# A nanobody against a cysteine-rich CPCC domain protein from Deinococcus

Target, the cysteine-rich CPCC domain-containing protein (possibly a single domain of it): MTEEEKRACRVCGLLDPPPYFPYGEDGFSWDFDICDCCGVMHGYEDITVEGARAYRQQWLAAGGVWQHPSSQPPPEQWDLQQQLSHIPTPFK

Starting nanobody, numbered sequentially like the target and not by an antibody scheme: QVQLQESGGGLVQPGGSLRLSCAASGDISGALVSGWYRQSPGKQRELVATILDTGITAHVYSVKGRFTISRENAKNAWYLQMNSLKPEDTGVYYCHAVFTARDQSWGQGTQVTVSS

Backbone model:
Amino acid sequence: MTEEEKRACRVCGLLDPPPYFPYGEDGFSWDFDICDCCGVMHGYEDITVEGARAYRQQWLAAGGVWQHPSSQPPPEQWDLQQQLSHIPTPFK
Amino acid sequence: QVQLQESGGGLVQPGGSLRLSCAASGDISGALVSGWYRQSPGKQRELVATILDTGITAHVYSVKGRFTISRENAKNAWYLQMNSLKPEDTGVYYCHAVFTARDQSWGQGTQVTVSS
């Protein structure tokens, strides 16, 4: 898994800034933070591929809306499809 | 805040078994995540196994097939059954619970030593 893939939320593809990995270097050291974009808890809904996909489906069905803009506002040039492209391939 | 206490640690020969228990001081039905971590000398604490309130489990690769996590909400407890123990499993084992992103509890740790 590349560094960029390690930085990505497995639900929505939001990239944490270096050196932060929401699932750790090994992919199993979850930080239990809430993703500001999709609202998933890293280490809860997304610990399986099935769980990550199910959460994503619900979030997209509700409009794919940025959940916590006061905590972290979306970038000015935010593009949902571009962000989703960052999801690591196994979790797509 | 819920208090957590580990038990069941000890000294065991390679190939042996231990069962760790985590007892909580209060209701764990609201804990989204229950887990076991370990810390070997000179290393950082690492995840061993986790069990969600939904029953979904995950184990790190090095313990898969040897360790099994389980949870009993009615007893406010969860467990780690450790079989086929290796010297590499030596360390302090901590139980952990997540109620919210900002409400987590840790146990004080129990020593597990696997020595030939």

Nothing here has been tested at the bench, and all structures and effects on binding are a model's predictions.

## Design 1: L52F

The binder's L52, in CDR2, lies against the target's loop residues Y44 and I47, and L52F replaces it with an aromatic ring. Computed binding drops sharply, so the starting design remains the current lead. The model finds no convincing placement for the variant. Phenylalanine is hydrophobic like leucine but larger and more rigid, and the space beside these residues may be too tight for it.

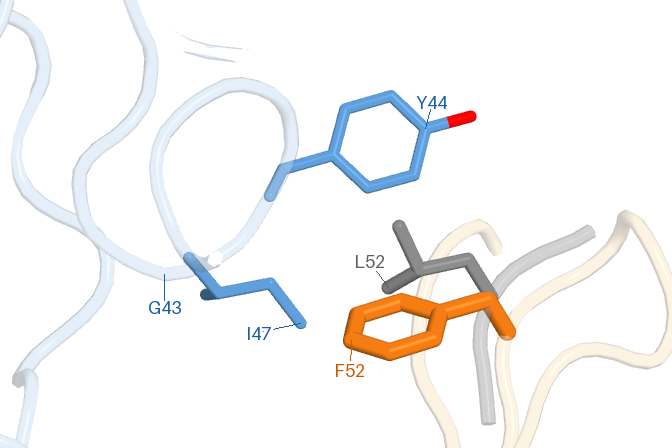
L52F near target G43, Y44 and I47, with the old side chain in gray, the new one in orange and the target's residues in blue. In every panel, a dashed line is a polar contact in that particular model; the text goes by what most predictions agree on, which may be fewer bonds.

## Design 2: D53W

Next along CDR2, D53 both hydrogen-bonds to the target's Y44 and rests against it. With D53W, the nanobody is far less likely to bind, by the model, and the change is dropped. No reliable pose emerges. Tryptophan cannot accept a hydrogen bond as a carboxylate does, and it needs much more room. Either difference could be responsible.

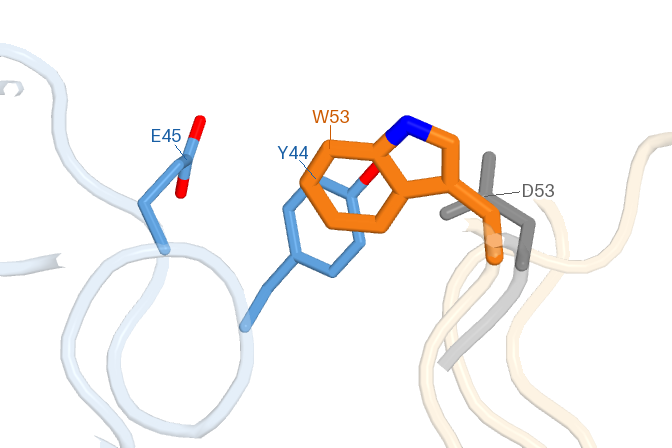
D53W near target Y44 and E45, with the variant laid onto the earlier design's pose.

## Design 3: Q104Y

Q104Y alters a CDR3 glutamine that only grazes the target's F32. The result is a large fall in computed binding, and the current lead stays as it is. The tyrosine makes no lasting contact with the target, despite the nearby aromatic ring. Losing so faint a contact hardly explains the size of the fall, so the glutamine may matter in another way, perhaps by helping to shape CDR3.

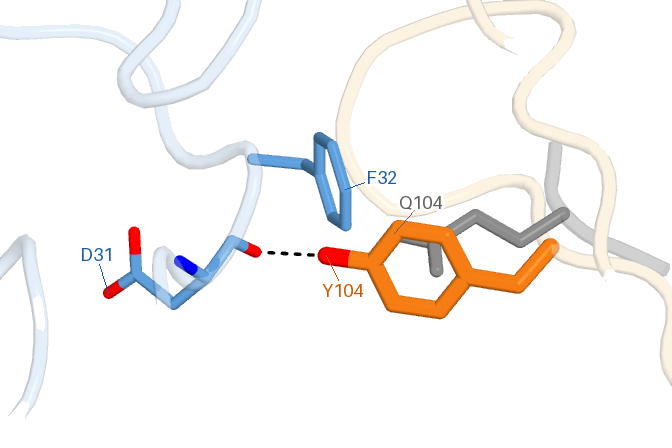
Q104Y with target D31 and F32.

## Design 4: T100I

T100, also in CDR3, brushes the target's M41, and T100I trades its hydroxyl for more hydrocarbon. Computed binding is essentially unchanged, and the change is not kept. I100 has no consistent contact with the target. Elsewhere, the binder's R102 forms a salt bridge with target D33 and lies against target I34 and M41, while the binder's L32 loses touch with M41. These gains and losses may offset each other.

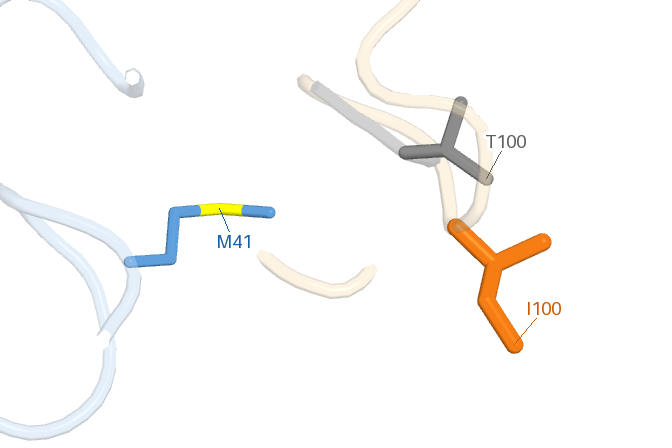
T100I with target M41.

## Design 5: A101P

The binder's A101 sits in CDR3 against the target's I34. A101P puts a proline there, and computed binding goes up, making this design the current lead. P101 keeps the contact with I34 and also reaches the target's M41. Its ring offers a compact nonpolar surface and restricts the backbone, so the gain may come from fuller packing, a steadier loop or both.

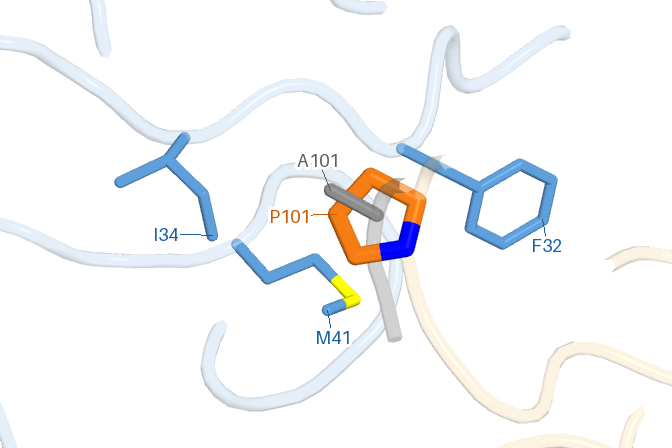
A101P among target F32, I34 and M41.

## Design 6: T57Y

T57Y places a large aromatic residue in CDR2, where the threonine lightly touches the target's I47 and T48. By the model, the variant is about as likely to bind as the current lead, which keeps T57. The tyrosine does not settle against the target at all. This position probably lies at the edge of the interface, where extra bulk can point away without cost or benefit.

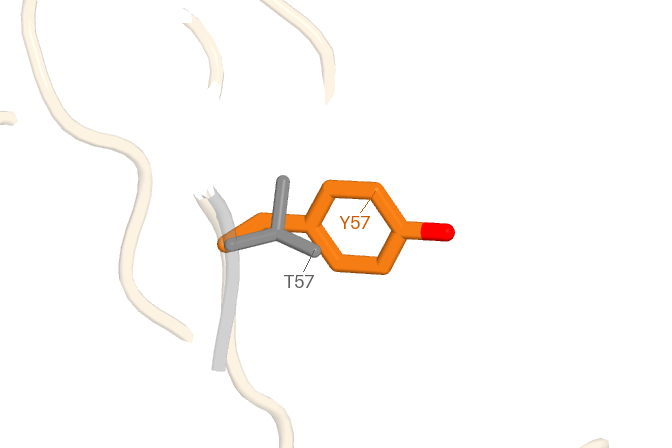
T57Y, with no target residue close enough to be drawn.

## Design 7: G30R

The binder's G30, in CDR1, has no persistent contact with the target. G30R gives it a long, positively charged side chain. Computed binding holds level, and the glycine stays. The arginine finds no steady partner either. Although the target is rich in acidic residues, a positive charge seems to offer little unless it is placed within reach of one.

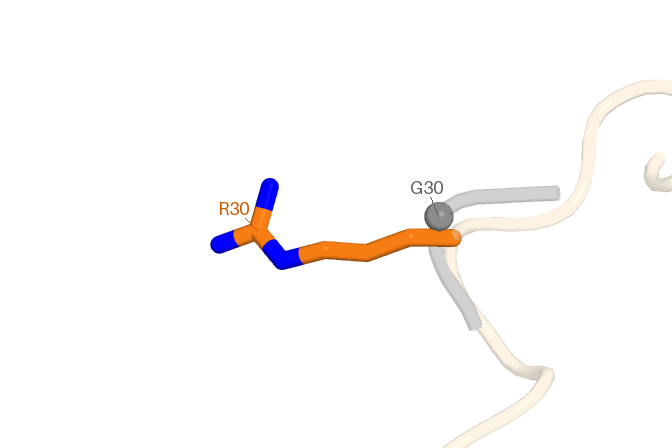
G30R, with no target residue near enough to appear.

## Design 8: P101L

In the current lead, P101 packs against the target's I34 and M41. P101L swaps its ring for a longer, branched side chain. This design is less likely to bind, by the model, so proline is retained. L101 has no stable contact with the target. The binder's R102 takes over the packing on I34 and M41 and forms a salt bridge with target D33. The loop appears to rearrange without proline, and the new salt bridge does not make up the loss.

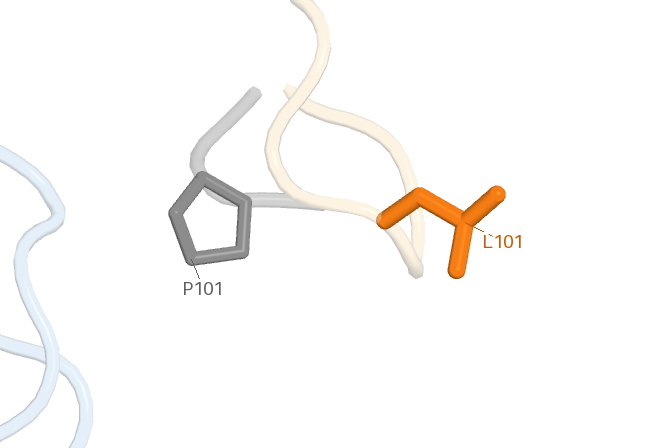
P101L, with the old binder laid onto the new pose and no target residue close enough to be drawn.

## Design 9: V33I

The binder's V33, in CDR1, contacts both F32 on a target strand and Y44 on a target loop. V33I lengthens it by a single methylene group. Computed binding falls steeply, and valine stays. The isoleucine touches the same aromatic residues, so the contacts alone do not account for the result. One possibility is that valine already fills the space and even a small addition strains the fit.

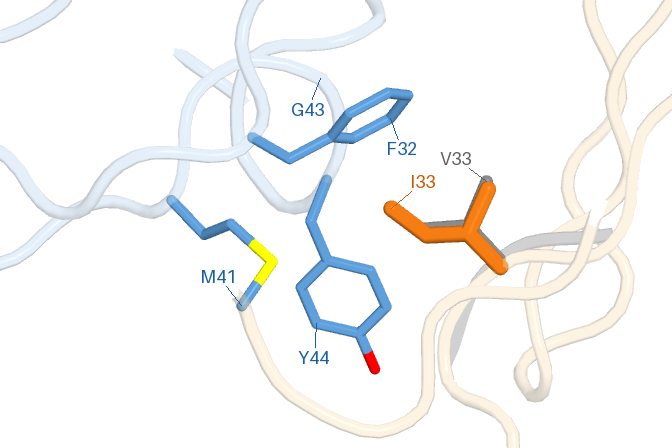
V33I among target F32, M41, G43 and Y44.

## Design 10: D53F

D53F puts a phenylalanine in place of the CDR2 aspartate that packs and hydrogen-bonds with the target's Y44. By the model, the nanobody becomes much less likely to bind, and the current lead is unaltered. As with tryptophan, the variant cannot be placed on the target with confidence. An aromatic ring seems a poor substitute for the polar contact, although both replacements also add bulk, so the hydrogen bond may not be the whole reason.

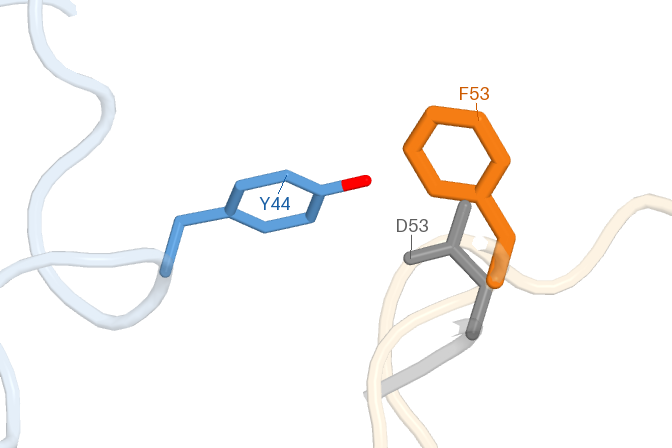
D53F beside target Y44.

## Design 11: L52V

L52V shortens the CDR2 leucine that lies against the target's Y44 and I47. Computed binding rises, and the current lead now carries L52V/A101P. In this structure V52 touches Y44 but no longer I47, so added contact does not explain the gain. Taken with the phenylalanine result, this suggests a cramped site, where a small side chain lets the surrounding residues sit more comfortably.

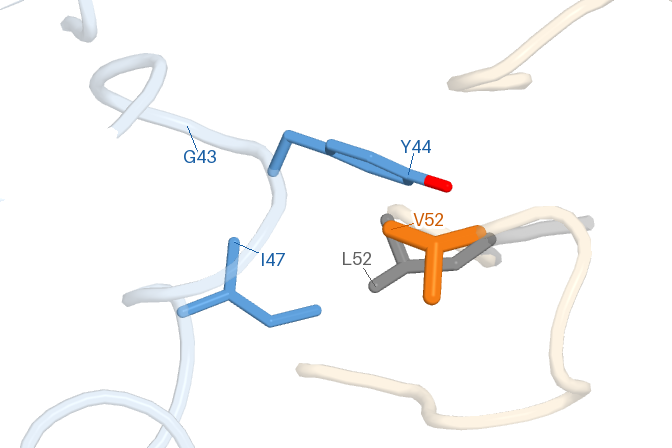
L52V with target G43, Y44 and I47.

## Design 12: L32K

The binder's L32, in CDR1, rests on the target's M41 and Y44. L32K makes it a charged lysine. The model finds the design neither more nor less likely to bind, and leucine is kept. K32 packs against the same residues. The hydrocarbon stem of lysine can probably stand in for leucine while its charged tip stays in solvent, which would fit a partly exposed position.

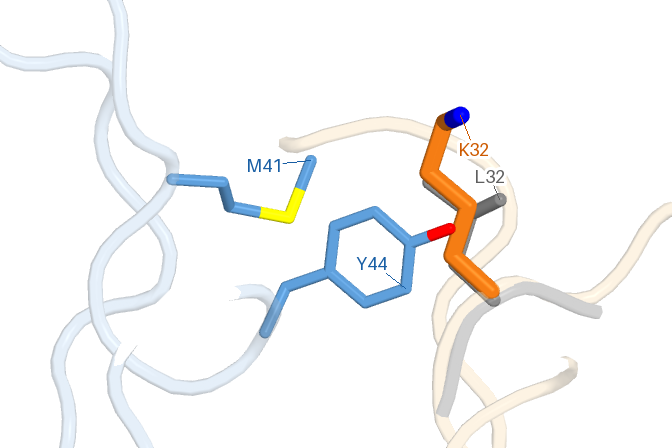
L32K against target M41 and Y44.

## Design 13: P101A

P101A restores the original alanine in CDR3, removing the proline that contacts the target's I34 and M41. Computed binding goes down, so the current lead keeps P101. The alanine only skims the target's F32, I34 and M41. Proline's advantage therefore holds with V52 present. Since both a smaller and a larger nonpolar residue fare worse, the ring's shape or its hold on the backbone probably matters more than hydrophobicity alone.

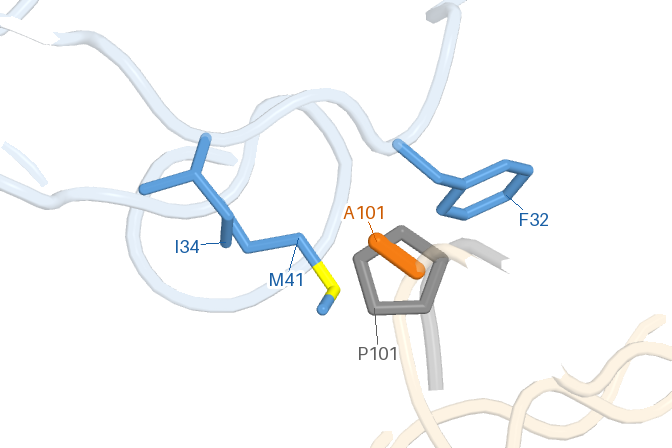
P101A with target F32, I34 and M41.

## Design 14: Q104T

Q104T substitutes a shorter polar residue for the CDR3 glutamine at the fringe of the target's F32. The variant is far less likely to bind, by the model, and is set aside. T104 has no sustained contact with the target. A large aromatic residue and a small polar one have now both cost heavily here, which points to something particular about glutamine, though its slight contact does not reveal what.

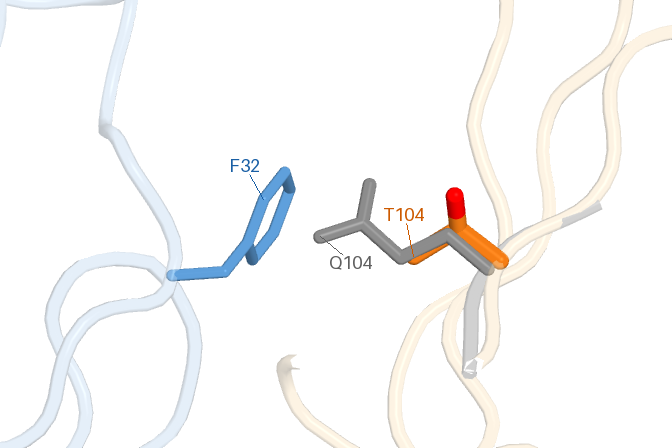
Q104T near target F32.

## Design 15: T57I

The binder's T57 just reaches the target's I47 and T48 from CDR2. T57I keeps its branched shape but makes it nonpolar. There is no real movement in computed binding, and the current lead stands. The isoleucine touches those residues just as faintly. Together with the tyrosine result, this suggests that the position contributes little to recognition.

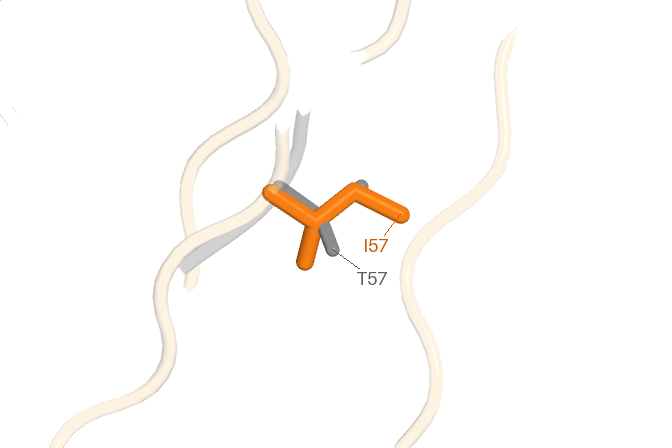
T57I, with no target residue within drawing distance.

## Design 16: I56L

I56L moves the branch point of a CDR2 side chain that packs on the target's I47. Computed binding stays about where it was, and the change is not carried forward. L56 maintains the contact, and the binder's T50 now touches target I47 too, with no evident benefit. This spot seems to accept either aliphatic shape.

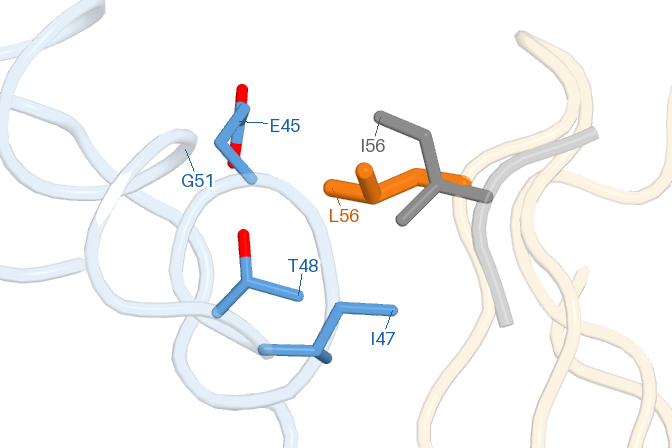
I56L with target E45, I47, T48 and G51.

## Design 17: V52M

The current lead's V52 sits against the target's Y44, and V52M replaces it with a long, flexible side chain. A large drop in computed binding follows, so valine remains. M52 touches Y44 and extends to the target's I47, but the binder's I56 loses its own contact with I47. Methionine may be crowding its neighbor out. That would fit the whole series, in which valine does best, leucine is next, and methionine and phenylalanine, which reach farther, do much worse.

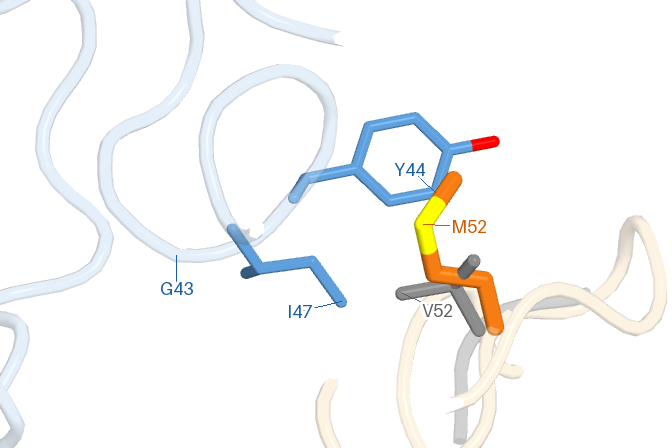
V52M with target G43, Y44 and I47.

## Design 18: V98L

In the current lead, V98 in CDR3 packs on the target's F32. V98L extends its reach by a carbon. This design is more likely to bind, by the model, and becomes the current lead with L52V/V98L/A101P. L98 spans the target's strand residues F32 and M41, and the binder's A58 gains a contact with target F28. Meanwhile, the binder's L32 lets go of M41, and its P101 lets go of target I34. Leucine probably fills the hydrophobic surface over the strands well enough to outweigh those losses.

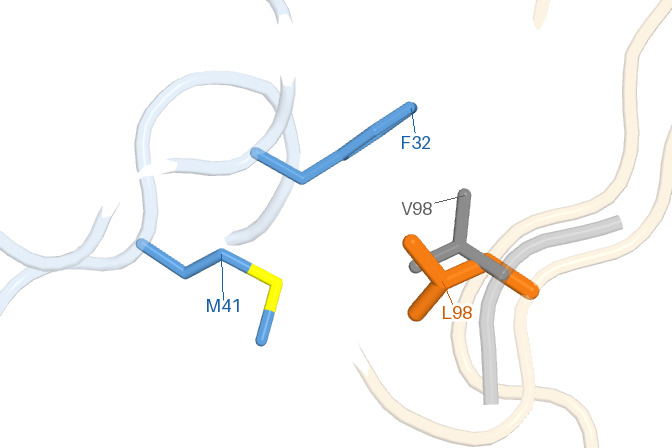
V98L against target F32 and M41.

## Design 19: L32Y

The binder's L32 now contacts only the target's Y44, and L32Y puts an aromatic ring at this CDR1 position. Computed binding goes down by a wide margin, and the current lead keeps its leucine. The model gives no trustworthy pose for the variant. Lysine was tolerated here, so the difficulty is more likely tyrosine's broad, rigid ring than its polar tip, although lysine was tried before L98 was in place.

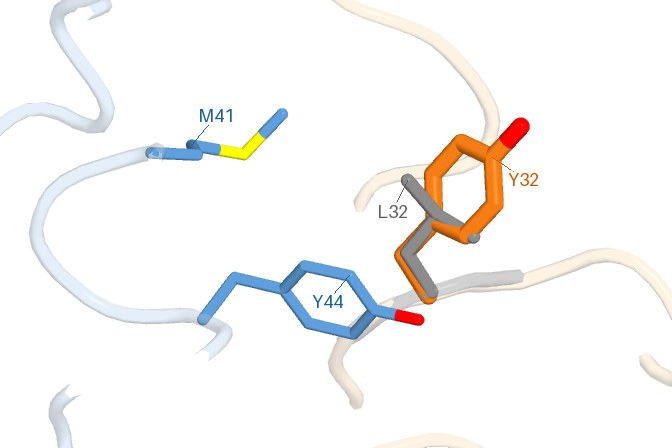
L32Y near target M41 and Y44, with the variant laid onto the earlier design's pose.

## The final design

The best design overall is design 18, which carries L52V/V98L/A101P. By the model, it is far more likely to bind than the starting nanobody, and its interface is predicted with confidence.

Final sequence: QVQLQESGGGLVQPGGSLRLSCAASGDISGALVSGWYRQSPGKQRELVATIVDTGITAHVYSVKGRFTISRENAKNAWYLQMNSLKPEDTGVYYCHALFTPRDQSWGQGTQVTVSS

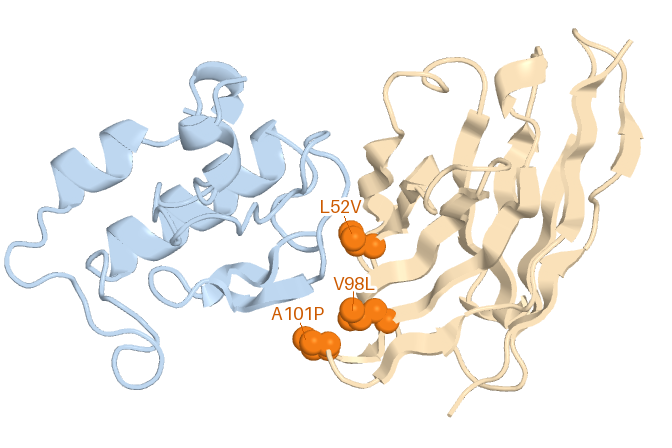
The whole final complex, with the target in pale blue, the binder in pale orange and the side chains that differ from the start as orange spheres.

## What this target wants from a binder

The predictions favor a closely fitted, mostly nonpolar surface. On the target's loops, Y44 is the hub, met by the binder's L32, V33, V52 and D53, while target I47 is covered by the binder's V52, I56 and A58 in the final structure. Around this site, the model prefers valine at binder positions 33 and 52, and aspartate at 53 with its hydrogen bond to Y44. Position 32 accepts leucine or lysine, and position 56 isoleucine or leucine.

On the target's strands, F32 is met by the binder's V33, H96 and L98, and M41 by its L98 and P101. Here the predictions favor leucine over valine at 98, and proline over alanine or leucine at 101. They also favor keeping the binder's Q104, despite its minimal contact. The target's F28 and W30 are covered by the binder's T50 and A58 and its framework residues L47 and V60, none of which was varied.

The main thing to avoid is extra bulk around the target's Y44. Aromatic replacements at binder positions 32, 52 and 53, methionine at 52 and even isoleucine at 33 all lower computed binding sharply. The changes tried at peripheral binder positions 30, 57 and 100 make little predicted difference. The modelled gains come from modest adjustments to the size and shape of side chains that already touch the target.